The target is an M48 family peptidase from Planctomycetota.

Target sequence: MRETIATWLGSFALDPVLRTHAVEVFTALPEPVRRDLMDDPAFVICDIAAGPDALAEVPVGLPQPGRGARSVALKRTLIRRPAAFVRWVIAHELAHAHLRNEGREPGEDPERAADALAAEWGYPRP

Starting nanobody sequence: QVQLQESGGGLVQAGGSLRLSCAASGSIFIIFVADWDRQAPGKQRELVATIGVMAKTRYADSVKGRFTISRDNAKNTVYLQMNSLKPEDTAVYYCNALILLREGQLGRYWGQGTQVTVSS

Here is the predicted structure of the unmutated complex.
Amino acid sequence: MRETIATWLGSFALDPVLRTHAVEVFTALPEPVRRDLMDDPAFVICDIAAGPDALAEVPVGLPQPGRGARSVALKRTLIRRPAAFVRWVIAHELAHAHLRNEGREPGEDPERAADALAAEWGYPRP
Amino acid sequence: QVQLQESGGGLVQAGGSLRLSCAASGSIFIIFVADWDRQAPGKQRELVATIGVMAKTRYADSVKGRFTISRDNAKNTVYLQMNSLKPEDTAVYYCNALILLREGQLGRYWGQGTQVTVSS
């Protein structure tokens, strides 16, 4: 399972430090959530350059509920942050992606919903 | 700058086949996901097929078994093979792709569309 996750994550152009954290977070997910994201051909996780002109998130329109997961774009500067913070950021973004696949985003408070779900997975907001 | 160029649309008899191509050009590092959408007059745009990393695919129920999405990463090109075409497949077909540029920017890009007309 862990090796399958690591191989799959290797297809997305993640910095090795971020990939290591992503492997840990994906391994800790409930199996239905992990399957939802890994089996979705529209799911993407990658890192992007940080800077004045760098985008924190993908600058595309959000897919309609049920069409596919929200892409996760991580700033490369996260590699300098503590492991617990990086893993929370990853889990929080995966929560958004899963909620979109379930047709639950956009909701009334999508950030609070993502925080709550990530906390349920063992990654409470620091 | 990235451009997506569709080709291969046209007029075909029911039961026939067409192959659509979507060639991406520009400063491309990775095409992560590519979609074919279609829109018939007076109807909502419909996702037809998706291909992601490691060639994982998903199809709309209306085209399963008849359409095949594929990709050639060396050519930055995505294909839609459409077999057993029906008049209901008549639409403008749009390619779109989620692309990481060599400059490190991530974006979604759309082609202008290619008309497919299936006569009965």
């Amino acid at each position: 399972m862990r090796e399958t996750i690591a191989t799959w994550l290797g297809s997305f152009a993640l910095d090795p430090v971020l990939r290591t954290h992503a492997v840990e977070v994906f391994t800790a997910l409930p199996e239905p959530v992990r399957r939802d994201l890994m089996d979705d051909p529209a799911f993407v996780i990658c890192d992007i350059a940080a800077g004045p002109d760098a985008l924190a998130e993908v600058p595309v329109g959000l897919p309609q509920p049920g069409r596919g997961a929200r892409s996760v774009a991580l700033k490369r500067t996260l590699i300098r942050r503590p492991a617990a913070f990086v893993r929370w950021v990853i889990a929080h973004e995966l929560a958004h992606a899963h909620l979109r696949n379930e047709g639950r985003e956009p909701g009334e408070d999508p950030e609070r919903a993502a925080d709550a779900l990530a906390a349920e997975w063992g990654y409470p907001r620091p | 700058q990235v451009q997506l160029q569709e080709s291969g649309g046209g007029l075909v008899q029911a039961g026939g086949s067409l192959r659509l191509s979507c060639a991406a050009s520009g400063s491309i590092f990775i095409i992560f996901v590519a979609d074919w959408d279609r829109q018939a007059p007076g109807k909502q745009r419909e996702l037809v097929a998706t291909i992601g990393v490691m060639a994982k695919t998903r199809y709309a129920d209306s085209v399963k078994g008849r359409f095949t999405i594929s990709r050639d990463n060396a050519k930055n090109t995505v294909y839609l093979q459409m077999n057993s075409l029906k008049p209901e497949d008549t639409a403008v077909y749009y390619c779109n792709a989620l692309i990481l540029l060599r400059e490190g920017q991530l974006g979604r890009y759309w082609g202008q569309g290619t008309q497919v007309t299936v006569s009965s």

The site combines an N-terminal helix and its following loop (Trp8 to Ala13), the acidic pair Asp39 and Asp40, and a largely nonpolar stretch running from Pro41 through a short strand to Ala49. The nanobody meets it with all three binding loops, CDR1, CDR2 and CDR3. Residues are numbered sequentially along each chain. All structures and binding effects are computed, and none has been tested experimentally. Each mutant is built from and compared with the incumbent, the best design so far.

Mutant 1 changes binder Met54 to Phe in CDR2 and Leu98 to Met in CDR3. Predicted affinity decreases sharply, and the starting design remains the incumbent. Met54 originally lies against target Trp8 and Ser11, and Leu98 against target Val44. A rigid ring may fit the helix less readily than flexible methionine, but the mutant cannot be placed reliably, and either edit could be responsible.

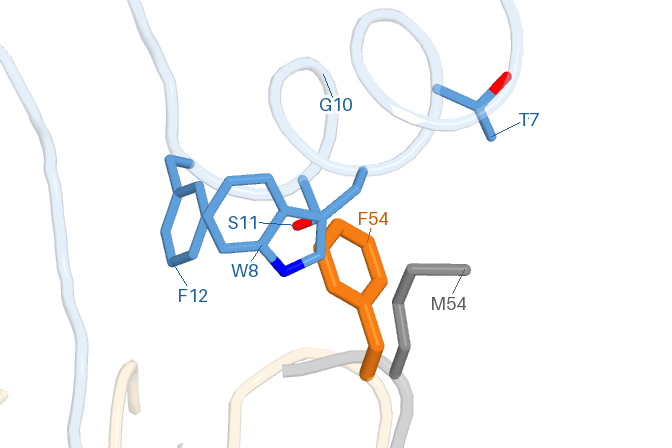
Binder Met54 to Phe is overlaid on the incumbent's pose near target Trp8 and Ser11, with the old side chain gray, the new one orange and target residues blue. Only one of the repeated predictions is pictured each time, with dashes for its possible hydrogen bonds; the description keeps to bonds found in a majority of the models.

Mutant 2 combines Phe32 to Leu in CDR1 with Gln105 to Tyr in CDR3. The predicted loss is large, and both edits are dropped. In the incumbent, Phe32 spans target Phe12, Val44 and Cys46, whereas Gln105 has no stable partner. Leucine may be too small to cover that hydrophobic patch, although no dependable complex emerges to confirm this.

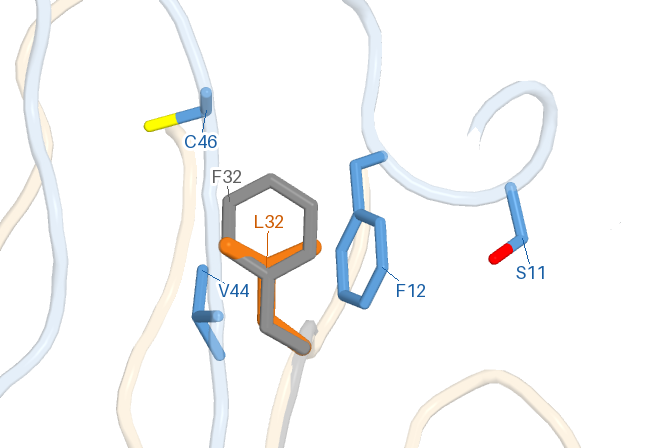
Binder Phe32 to Leu is overlaid on the incumbent's pose beside target Phe12, Val44 and Cys46.

Mutant 3 carries Val33 to Tyr in CDR1 and Gly104 to Leu in CDR3. It is discarded with a steep decrease in predicted affinity. Val33 had rested on target Ala42, while Gly104 grazed target Ile48 and Ala49. Both replacements add bulk near the target, so crowding is plausible, but the new binding geometry is uncertain.

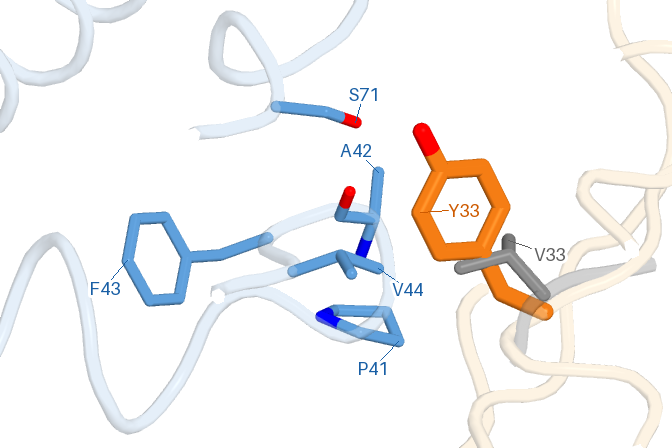
Binder Val33 to Tyr is superimposed on the incumbent's pose near target Pro41, Ala42 and Val44.

Mutant 4 pairs Phe32 to Leu with Lys56 to Arg in CDR2. A large predicted loss leaves the incumbent in place. Lys56 originally contacts target Pro41 and forms a salt bridge with target Asp39. Arginine keeps that charge, yet the mutant finds no convincing placement. Two losses sharing Leu32 suggest that the aromatic ring matters, though neither isolates it.

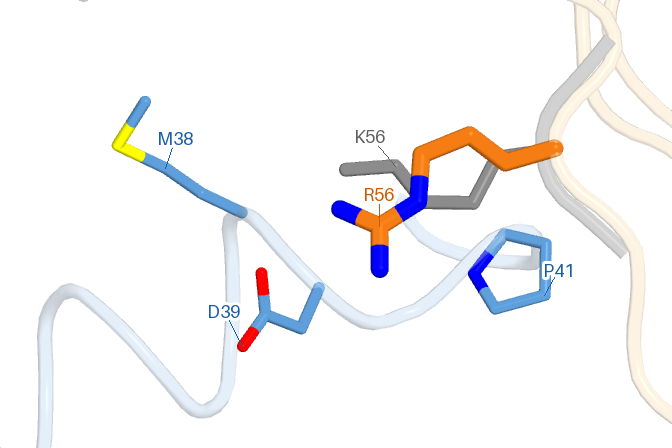
Binder Lys56 to Arg is overlaid on the incumbent's pose beside target Asp39 and Pro41.

Mutant 5 changes Ile30 to Gln in CDR1 and Arg108 to Tyr in CDR3. Predicted affinity decreases greatly, and neither edit is kept. The original residues only brush target Ala13 and Val60, respectively, and the mutant has no trustworthy bound arrangement. Such marginal contacts do not explain the size of the loss.

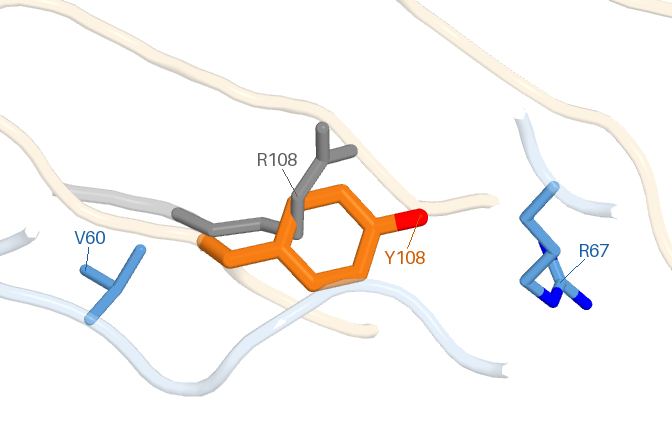
Binder Arg108 to Tyr is shown with target Val60 and Arg67.

Mutant 6 makes two CDR3 edits, Gly104 to Ser and Arg108 to His. Predicted affinity is essentially unchanged, so the incumbent stands. Ser104 lies closer against target Ile48 and Ala49 than glycine did, forms a backbone-to-backbone hydrogen bond with Ala49, and hydrogen-bonds to target Arg76. His108, like arginine, only skims target Val60. The new bonds may be worth little, or the histidine may offset them.

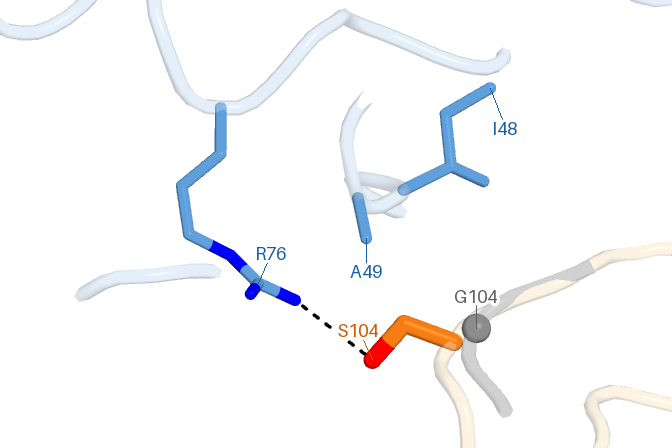
Binder Gly104 to Ser appears beside target Ile48, Ala49 and Arg76.

Mutant 7 joins Phe32 to Tyr with Gly52 to Arg in CDR2. The pair brings a large predicted loss and is set aside. Gly52 had sat just within reach of target Pro41, where a long, charged side chain may not fit. Tyrosine also brings a polar hydroxyl to the nonpolar patch that Phe32 covers. Without a reliable complex, both explanations are tentative.

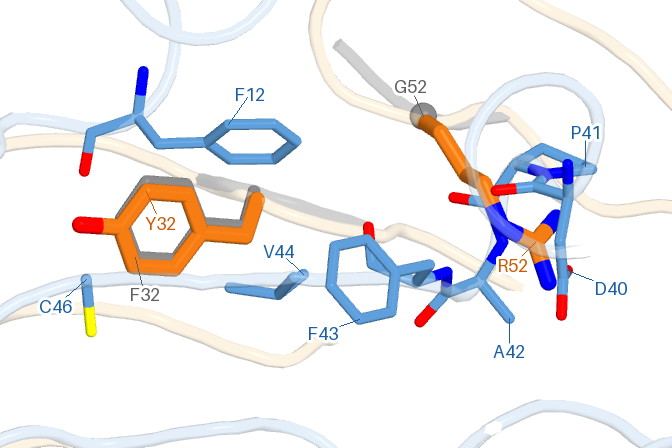
Binder Phe32 to Tyr and Gly52 to Arg are overlaid on the incumbent's pose near target Phe12, Pro41 and Val44.

Mutant 8 changes Val53 to Thr in CDR2 and Glu103 to Ser in CDR3. Predicted affinity increases, and this mutant becomes the incumbent. Threonine has nearly the shape of valine and preserves its packing against target Ser11 and Phe12, while adding a hydrogen bond to Ser11. Ser103 lightly touches target Ala49, where glutamate had no lasting contact. A polar bond gained without sacrificing fit is a likely explanation, although the serine may contribute.

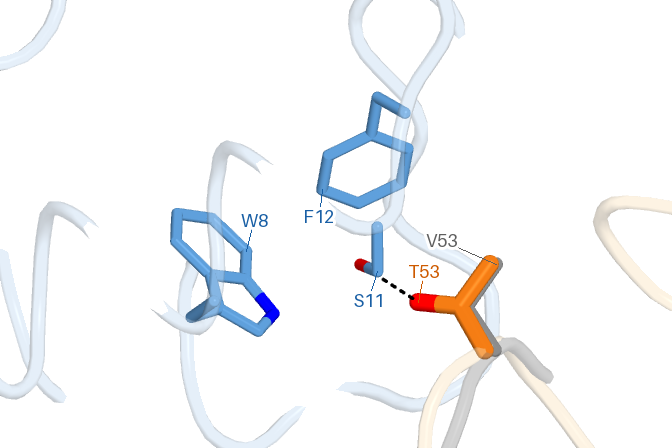
Binder Val53 to Thr is shown with target Trp8, Ser11 and Phe12.

Mutant 9 alters CDR2 with Thr50 to Ile and Thr53 to Ile. Predicted affinity decreases, and both threonines are retained. Ile53 still meets target Ser11 and Phe12 but lacks the hydrogen bond. Position 50 moves from target Pro41 to Ala42, and the binder shifts on the site. This is consistent with a useful hydroxyl at position 53, though the extra bulk could also matter.

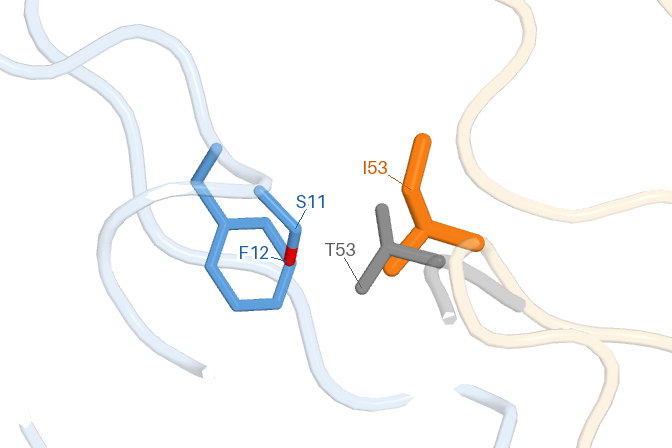
Binder Thr53 to Ile appears next to target Ser11 and Phe12.

Mutant 10 combines Ile51 to Leu in CDR2 with Gly104 to Ser. The result is a predicted gain, and both edits enter the incumbent. Ser104 again replaces a glancing contact with packing and a backbone hydrogen bond at target Ala49, plus a hydrogen bond to target Arg76. Neither residue at position 51 steadily contacts the target. Because the same serine gave no net gain in mutant 6, its benefit may depend on the accompanying residues, or Leu51 may help indirectly.

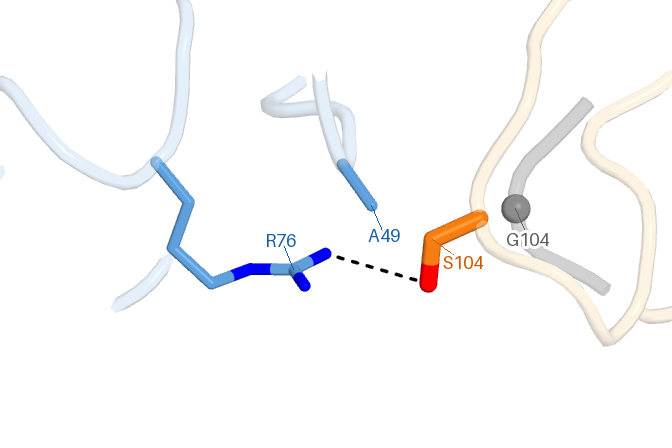
Binder Gly104 to Ser is drawn with target Ala49 and Arg76.

Mutant 11 changes Ser104 to Leu and Leu106 to Phe, both in CDR3. Predicted affinity decreases steeply, and the incumbent is kept. Leucine removes the hydroxyl from a position that bonds to target Ala49 and Arg76, while phenylalanine enlarges the side chain resting on target Cys46. The loop may no longer lie close to the strand, but its new position is unresolved.

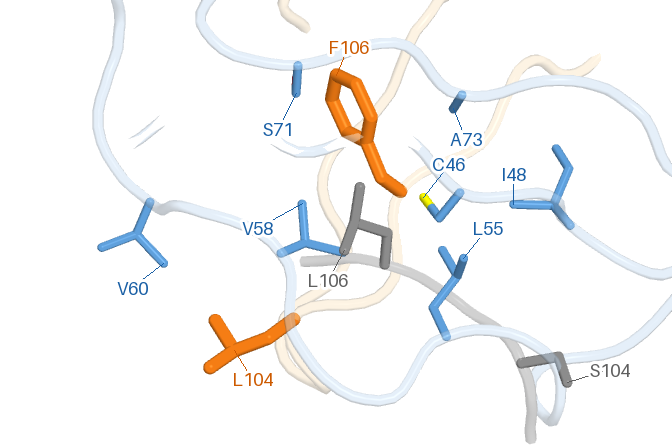
Binder Leu106 to Phe and Ser104 to Leu are shown near target Cys46, Ile48 and Val60.

Mutant 12 carries Phe32 to Tyr and Leu106 to Ile. A large predicted loss follows, and neither edit is adopted. Tyr32 keeps the contacts with target Phe12, Val44 and Cys46 and adds a hydrogen bond to the backbone of target Ala13. Ile106, however, only grazes target Val44, Cys46, Ile48 and Pro59, where leucine sat firmly on Cys46. Branching nearer the backbone may loosen that packing, or burying the tyrosine hydroxyl may cost more than its bond returns.

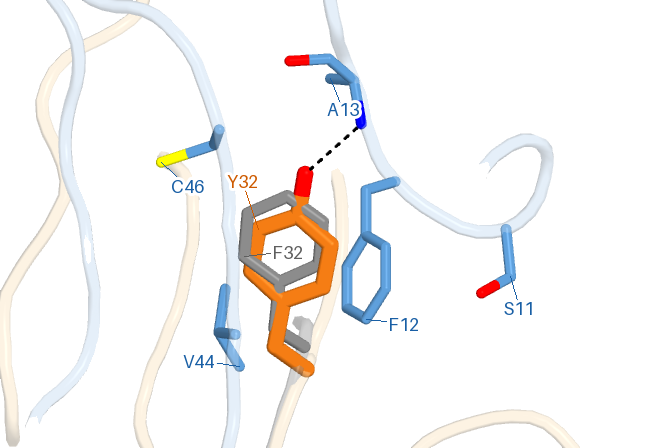
Binder Phe32 to Tyr appears among target Phe12, Ala13, Val44 and Cys46.

Mutant 13 pairs Arg58 to Val in CDR2 with Leu98 to Thr. Predicted affinity decreases sharply, so the edits are dropped. In the incumbent, Arg58 forms a salt bridge with target Asp40 and leans on target Pro41, while Leu98 covers target Val44. Valine cannot supply the charge, and threonine offers less nonpolar surface. Either could explain why the mutant has no well-defined binding mode.

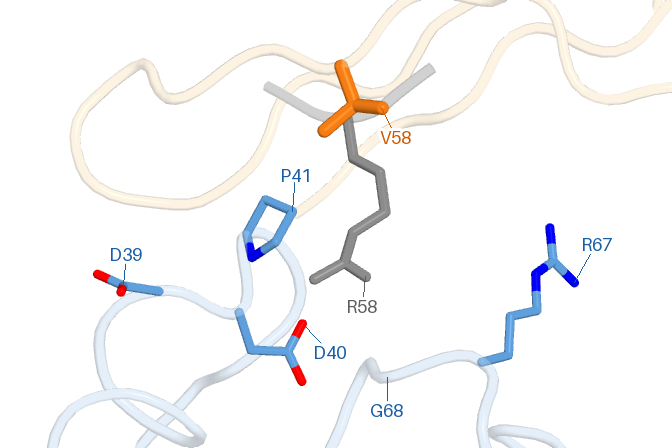
Binder Arg58 to Val is shown near target Asp40, Pro41 and Arg67.

Mutant 14 makes two CDR1 edits, Ile30 to Lys and Ala34 to Tyr. Predicted affinity increases, giving a new incumbent. Lys30 hydrogen-bonds to the backbone of target Ser11, whereas isoleucine merely brushed target Ala13. Tyr34, like alanine, has no persistent target contact, but binder Phe32 now also reaches Ala13. A long polar side chain may suit this edge of the site, and Tyr34 may support the loop, but their contributions cannot be separated.

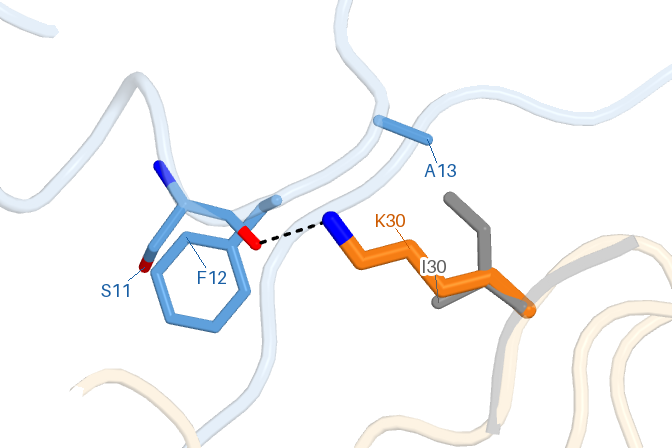
Binder Ile30 to Lys is drawn beside target Ser11, Phe12 and Ala13.

Mutant 15 changes Gly52 to Ser and Thr57 to Val in CDR2. The predicted loss is large, and the incumbent holds. Both original residues touch target Pro41 only lightly, and the mutant cannot be positioned with confidence. The contacts alone do not account for this, but glycine may permit a close approach or backbone shape that even serine disturbs.

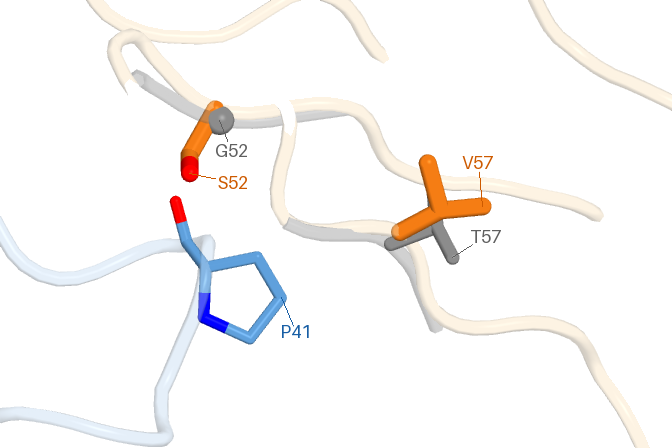
Binder Gly52 to Ser and Thr57 to Val are overlaid on the incumbent's pose beside target Pro41.

Mutant 16 combines Gly52 to Ile with Ser104 to Phe. Predicted affinity decreases greatly, and both edits are rejected. Bulky nonpolar groups replace the glycine beside target Pro41 and the serine bonded to target Ala49 and Arg76. No credible complex results, as with the earlier large replacements at these positions, which suggests that space is limited.

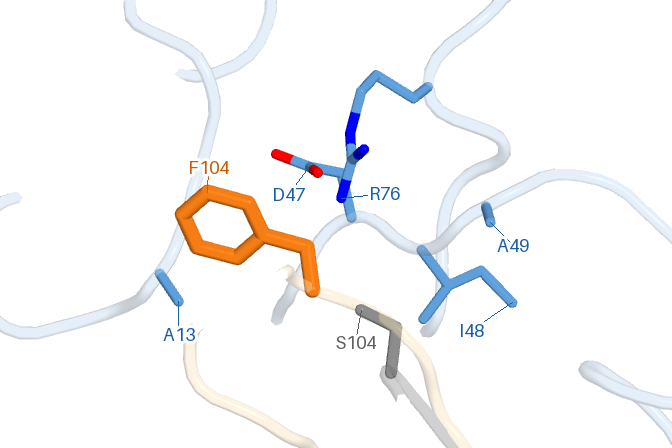
Binder Ser104 to Phe is shown with target Ile48, Ala49 and Arg76.

The best design overall is mutant 14, with a large predicted gain over the start. It carries Ile30 to Lys, Ala34 to Tyr, Ile51 to Leu, Val53 to Thr, Glu103 to Ser and Gly104 to Ser.

Final nanobody sequence: QVQLQESGGGLVQAGGSLRLSCAASGSIFKIFVYDWDRQAPGKQRELVATLGTMAKTRYADSVKGRFTISRDNAKNTVYLQMNSLKPEDTAVYYCNALILLRSSQLGRYWGQGTQVTVSS

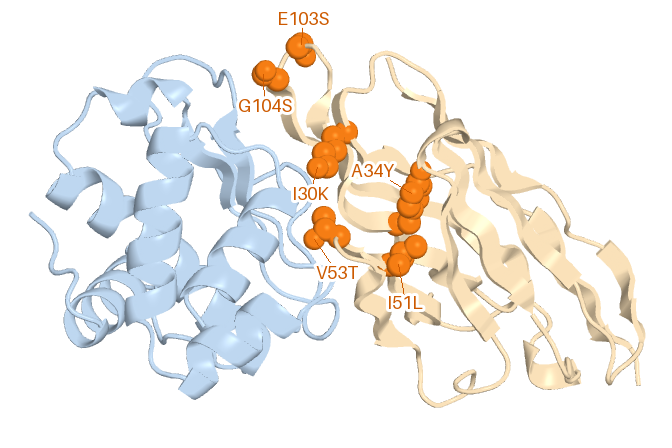
The whole final complex shows the target in pale blue and the binder in pale orange, with side chains that differ from the start as orange spheres.

Against this target, the predictions favor a closely fitted nonpolar center. Binder Phe32 covers target Phe12, Ala13, Val44 and Cys46, supported by Val33 on target Ala42, Leu98 on target Val44, and Leu106 on target Cys46 and Pro59. Binder Met54 lies along the N-terminal helix, while Thr50, Lys56 and Arg58 gather around target Pro41. Complementary charges flank this center, with binder Arg58 paired to target Asp40, and binder Asp35 and Asp37 to target Arg67, which also rests against binder Leu47.

At the edges, the predictions favor hydrogen-bonding residues that leave the packing intact: Lys30 and Thr53 toward target Ser11, and a small Ser104 toward target Ala49 and Arg76. They disfavor replacing binder Gly52, adding bulk at positions 33 and 104, removing the charge at 58, or exchanging Phe32, Leu98 or Leu106 even for similar residues. Because every mutant carries two edits, these preferences are inferences, best supported where several mutants point the same way.